Target, a DUF3368 domain-containing protein from the FCB group: MIIIDNTVLSNFARTNHLQLLELFCRSRGLIVQAVREEFQRGINRGLFPETDLSWMNQIDITDPKEIYLSQRYRLELGNGESDSLAIAVSRNHELLTDDRKARQIGFREQIRVSGSVGVLGSLIRRSTISLLEGNRMLAEFINAGYFSPVEELDDLI

Starting binder, a nanobody (VHH): QVQLQESGGGLVQAGGSLRLSCAKSGRTDDDNNGGWFRQAPGKEREFVAAIDMDGNKTNYADSVKGRFTILRDKGMNTAYLQMNSLEPEDTAVYYCAAFNDKHGRPHDSDFWGQGTQVTVSS

The site spans target helices, including T7, S10, R14, E38 and R45, and loops, including G46–L47 and G145–F147. The starting binder's framework covers target L47 and A144, its CDR2 gathers around target F147, and its CDR3 reaches target T7, S10, E81 and R100. Numbering is sequential along each chain, not by an antibody scheme, and all mutations are in the binder. Every structure and outcome here comes from computational prediction, not from experiment.

## Candidate 1: K57Y/T58W

K57Y/T58W is predicted to bind far worse than the starting design. In CDR2, K57 packs against target F147, while T58 only grazes it. The variant has no reliable pose. Adjacent large aromatics may crowd this region, but neither is tested alone.

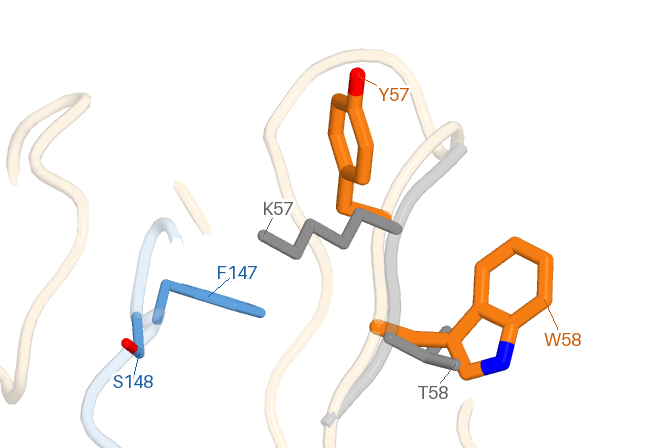
K57Y/T58W overlaid on the earlier pose near target F147 and S148, with old side chains gray, new ones orange and target residues blue. The close-ups each come from a single predicted structure, whose polar contacts are dashed; a bond that most other predictions lack is treated as absent in the text.

## Candidate 2: K102G

With K102G, the modelled interface improves, giving a new best design so far. In CDR3, K102 has no stable contact, and glycine only brushes target G145–F147. The gains lie nearby: binder H103 packs against target T7, binder P106 against target L47, and the backbone of binder D108 hydrogen-bonds to target E38. Glycine's flexibility or small size may help the loop settle.

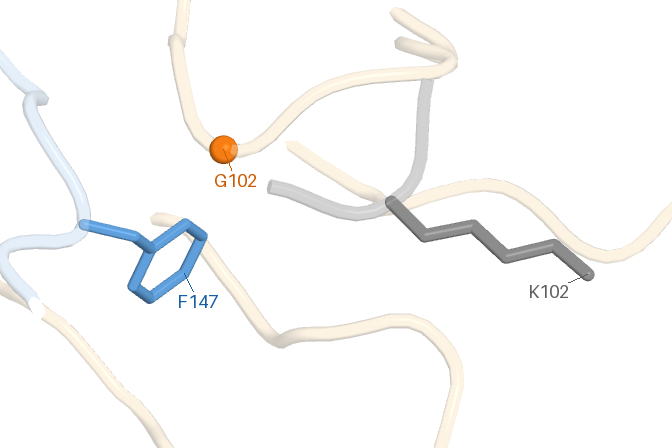
K102G near target F147, with the old binder overlaid on the new pose.

## Candidate 3: K57D/P106F

K57D/P106F is predicted to be strongly deleterious and is discarded. Binder K57 contacts target F147 and the S148 backbone, while binder P106 rests against target G42, L47 and F48. Aspartate shortens the first side chain and reverses its charge, and phenylalanine replaces a compact, rigid residue with a bulky one. No dependable pose remains to show which matters.

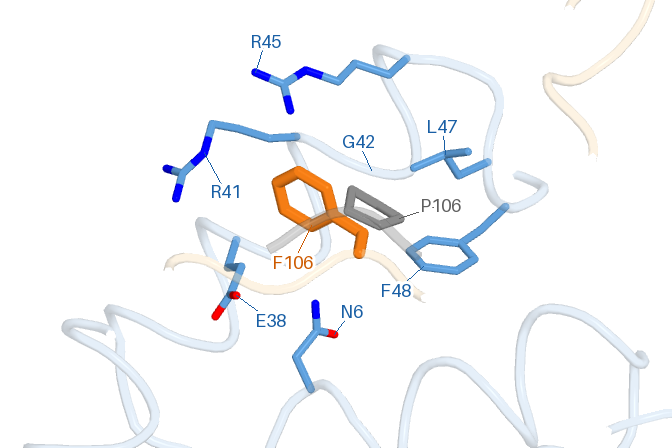
P106F with target N6, G42, L47 and F48.

## Candidate 4: N33F/N59L/H103Y

N33F/N59L/H103Y is far inferior by the score to the best design so far. Binder N33 (CDR1) and N59 (CDR2) both pack against target F147, and binder H103 lies on target T7, D98 and Y146. Leucine cannot make the hydrogen bonds from N59 to the target I142 and Y146 backbone, and the other mutations add bulk. The variant cannot be placed reliably, leaving the cause unresolved.

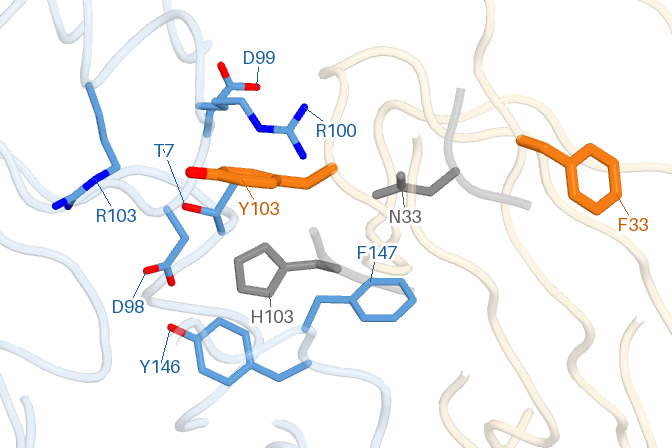
H103Y and N33F overlaid on the earlier pose near target T7, D98, Y146 and F147.

## Candidate 5: A50G/G102L/P106R

Under A50G/G102L/P106R, the modelled interface deteriorates sharply, and the pose becomes uncertain. Glycine removes the methyl group that binder A50 sets against target F147. Leucine restores bulk at 102, and arginine puts a charge where proline meets nonpolar target L47 and F48. Any of these could contribute.

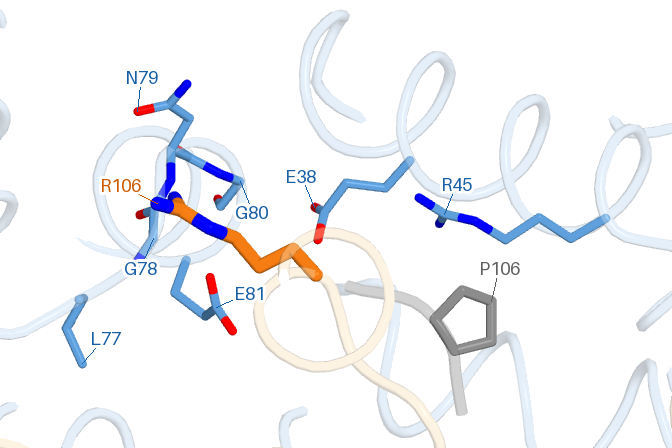
P106R overlaid on the earlier pose near target E38, R45 and E81.

## Candidate 6: A50G/I51G

A50G/I51G is predicted to bind far worse, with no trustworthy pose. Binder A50 packs against target F147, which binder I51 hardly reaches. Consecutive glycines may both remove packing and loosen the strand that supports CDR2.

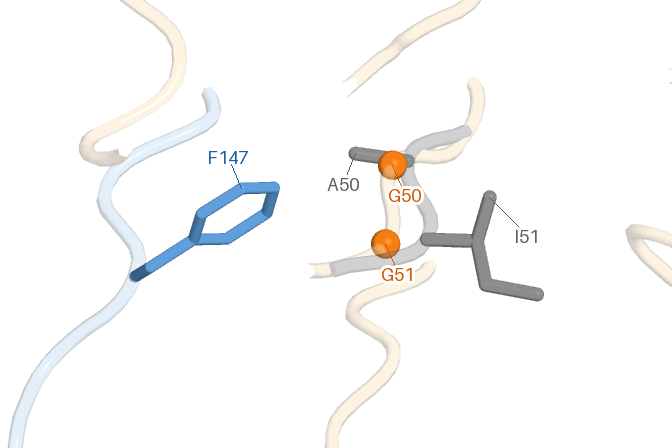
A50G/I51G beside target F147.

## Candidate 7: D101E/P106A

D101E/P106A is predicted to be neutral and is not retained. Binder D101 lies near the like charge of target D99, whereas the longer glutamate forms a salt bridge with target R100. Alanine gives up proline's packing against target G42, L47 and F48 and its backbone hydrogen bond to target N6. Gain and loss may cancel, or both may be minor.

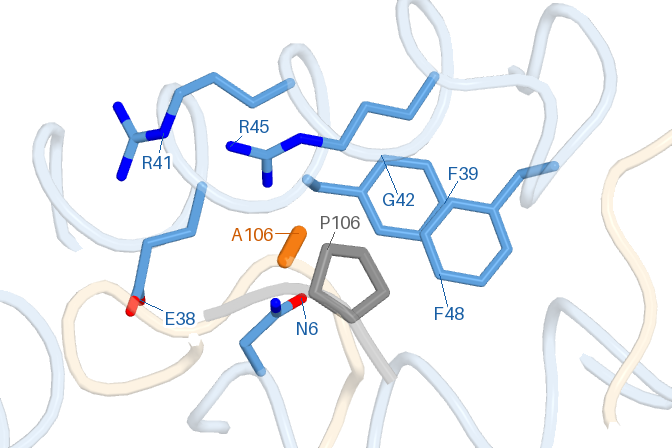
P106A with target N6, G42 and F48.

## Candidate 8: A50V/D101E/G102T

A50V/D101E/G102T is far inferior by the score and yields no reliable pose. Because D101E is tolerated in candidate 7, suspicion falls on the branched side chains. Valine may crowd target F147, or threonine may restrict CDR3 where glycine skims target G145–F147.

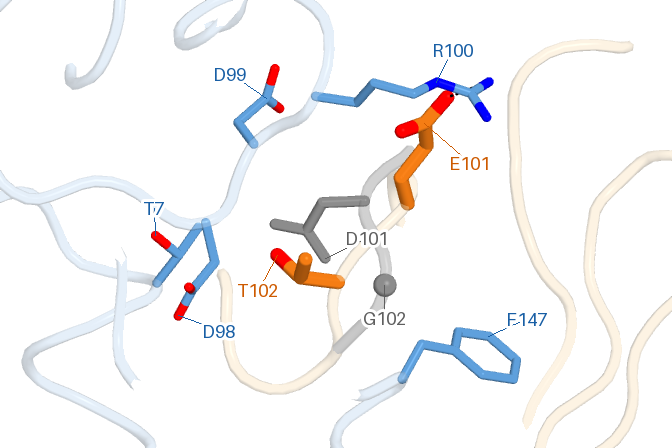
D101E and G102T near target D99, R100 and F147.

## Candidate 9: R105N

R105N is predicted to bind better and joins K102G in the best design so far. Arginine packs against target T7 and S10, whereas asparagine hydrogen-bonds to target N11 and the T7 backbone. A shorter, neutral amide appears to suit this polar patch.

The pose also shifts. Binder E44 gains a salt bridge with target R14, and binder F99 packs against target F147. Binder P106 leaves target L47, and binder H107 leaves target E81.

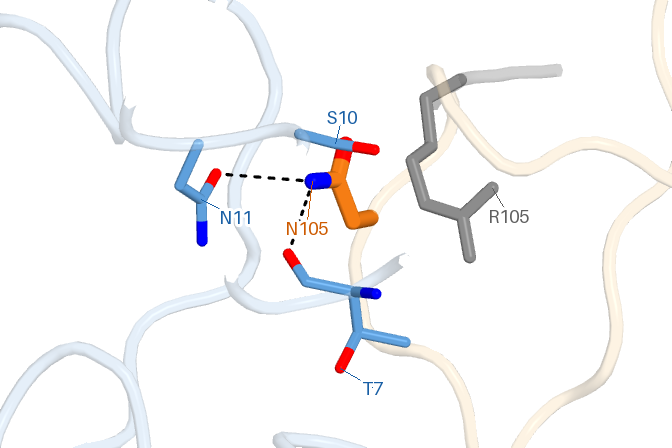
R105N with target T7, S10 and N11, the old binder overlaid on the new pose.

## Candidate 10: N100K

With N100K, the modelled interface is about as good as before, and the mutation is dropped. Asparagine only grazes target D99, and lysine only grazes target L77 and G78. This CDR3 position seems too peripheral for the added charge to matter.

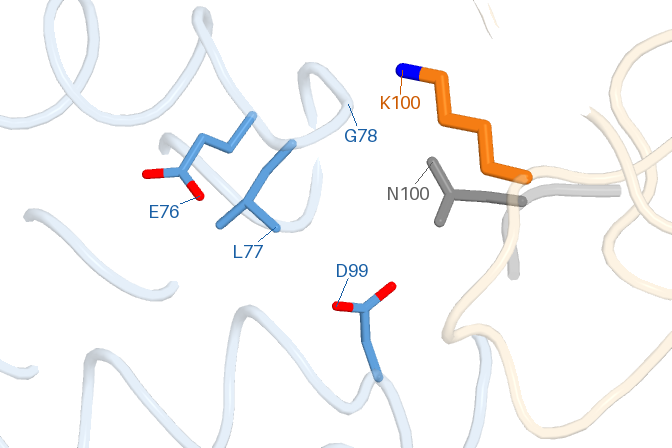
N100K near target L77, G78 and D99.

## Candidate 11: G34M/G104R

G34M/G104R is superior by the score, and both mutations are carried forward. In CDR3, G104 already shares a backbone hydrogen bond with target F147. Arginine keeps it, adds a side-chain bond to that backbone, and packs along target Y146, F147 and P149. Binder H103 also gains a hydrogen bond to target D99. CDR1 position 34 has no stable target contact before or after, although an indirect contribution from methionine remains possible.

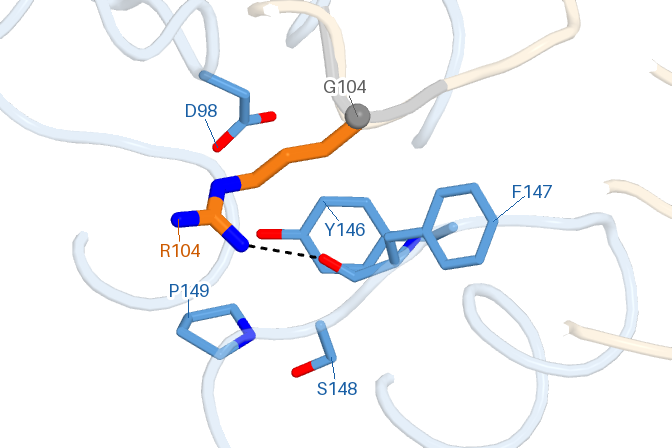
G104R with target Y146, F147 and P149.

## Candidate 12: D101S

D101S is predicted to bind about equally well and is not adopted. Binder D101 now forms a salt bridge with target R100, which serine loses, while binder N105 gains a hydrogen bond to target S10. The salt bridge appears dispensable, or its loss is offset.

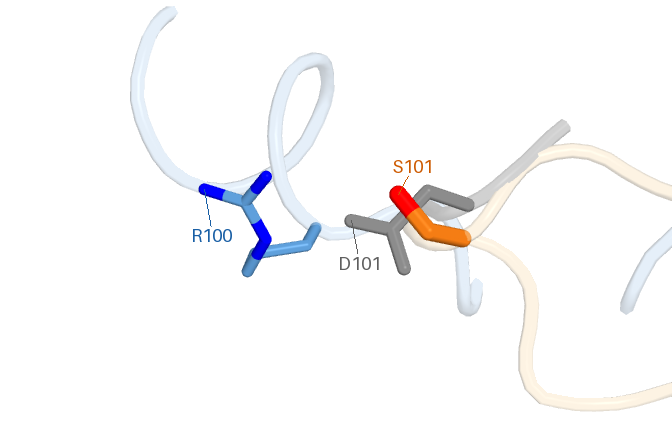
D101S beside target R100.

## Candidate 13: R104D/N105H

R104D/N105H is predicted to be deleterious and is set aside. Aspartate still packs against target Y146 but loses arginine's contacts with target F147 and P149. Histidine touches target N11 without asparagine's hydrogen bond. Binder N59 also loses contact with target G145, and binder H107 loses its bond to target R14. These losses plausibly explain the decline together.

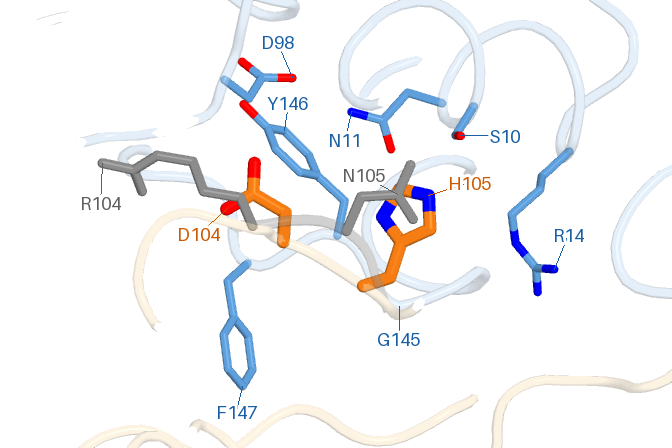
R104D/N105H with target N11, Y146 and F147.

## Candidate 14: N32Y/H103K/H107Q

N32Y/H103K/H107Q is predicted to be beneficial and becomes the best design so far. Binder K103 forms a salt bridge with target E81, replacing histidine's hydrogen bonds to target E81 and D99. Binder Q107 keeps only the packing against target R14, where histidine also reached target L47, F48 and A144. CDR1 position 32 makes no stable contact with either side chain. The charge pairing may help, but contacts are lost overall and do not readily explain the gain.

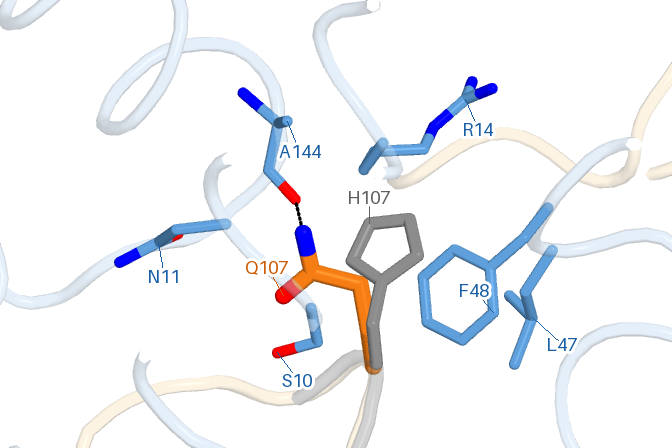
H107Q with target R14, L47, F48 and A144.

## Candidate 15: N59L/P106V

With N59L/P106V, the modelled interface deteriorates, so neither mutation is kept. Leucine packs against target G145–F147 but forfeits asparagine's hydrogen bonds to the target I142, G145 and Y146 backbone. Valine keeps proline's packing on target G145, adds a backbone hydrogen bond there and touches target F147. Further along CDR3, D108 loses its bond to target S10 and approaches the like charge of target E81. This rearrangement may outweigh the local gains.

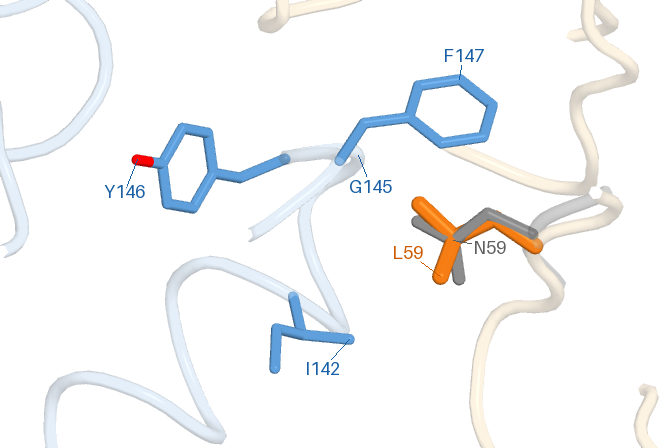
N59L with target I142, G145, Y146 and F147.

## Candidate 16: A50L/D108A

A50L/D108A is predicted to bind far worse and is discarded. The binder adopts a different pose, with L50 against target Y68, Q71 and R72 instead of F147. Alanine at 108 loses aspartate's hydrogen bonds to target N6 and S10 and has no stable contact. Leucine may be too large for the space beside target F147, though it is not tested alone.

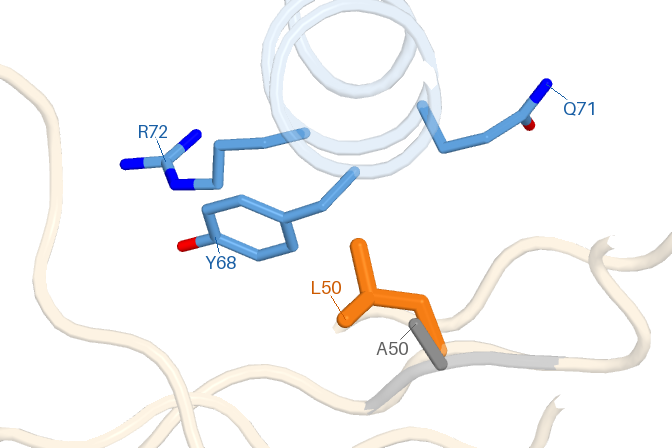
A50L with target Y68, Q71 and R72, the old binder overlaid on the new pose.

## Candidate 17: N59F/N105Q/D108P

N59F/N105Q/D108P is superior by the score and is retained. Binder P108 gives up the hydrogen bonds to target N6 and S10 but removes a negative charge near target E38. It packs against target E38, R41, G42, L47 and F48, and its backbone hydrogen-bonds to target R45. Binder Q105 bonds to target N11 and packs against target Y146.

Binder F59 keeps the packing on target F147 without asparagine's hydrogen bonds, so those bonds are evidently not essential in this combination. Proline's broad packing is a plausible source of the gain, but no mutation is isolated.

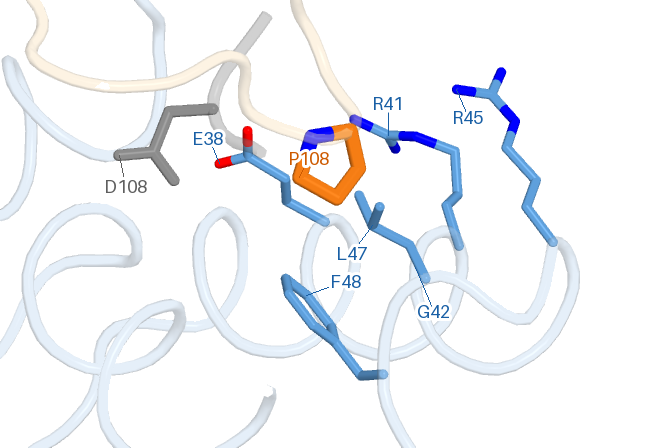
D108P with target E38, R41, G42, R45, L47 and F48, the old binder overlaid on the new pose.

## The final design

Candidate 17 is the best design overall. It has a confidently modelled interface and is predicted to bind far better than the start. It carries N32Y/G34M/N59F/K102G/H103K/G104R/R105Q/H107Q/D108P.

Final sequence: QVQLQESGGGLVQAGGSLRLSCAKSGRTDDDYNMGWFRQAPGKEREFVAAIDMDGNKTFYADSVKGRFTILRDKGMNTAYLQMNSLEPEDTAVYYCAAFNDGKRQPQPSDFWGQGTQVTVSS

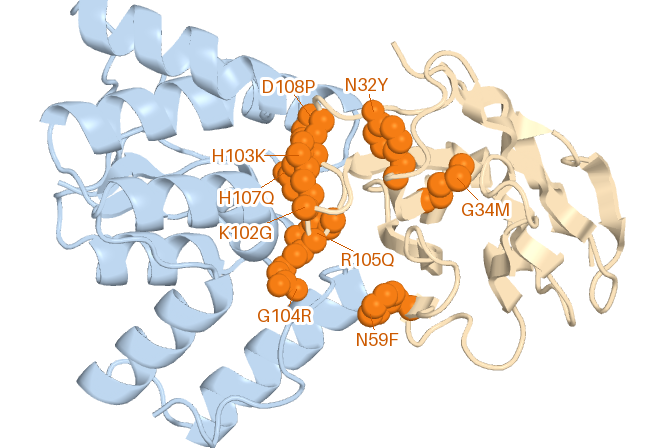
The final complex, target pale blue and binder pale orange, with side chains that differ from the start as orange spheres.

## What the target wants

The predictions favor enclosing target F147 with binder N33, A50, F59, F99 and R104. The long arginine at 104 both packs along the target loop and hydrogen-bonds to its backbone. They also favor nonpolar cover for target L47, from framework F37 and W112 and from P108, with binder F47 over target A144 and G145. The polar patch at target N6, T7, S10 and N11 appears to suit neutral amides: asparagine or glutamine at binder 105, and glutamine at 107. Glycine is favored at binder 102, while binder 100 and 101 tolerate the mutations tried.

The predictions argue against replacing binder A50 or K57, or placing leucine at 59, larger residues at 102 or 106, or aspartate at 104. These cautions rest mostly on combined mutations, so they mark risks rather than individual causes.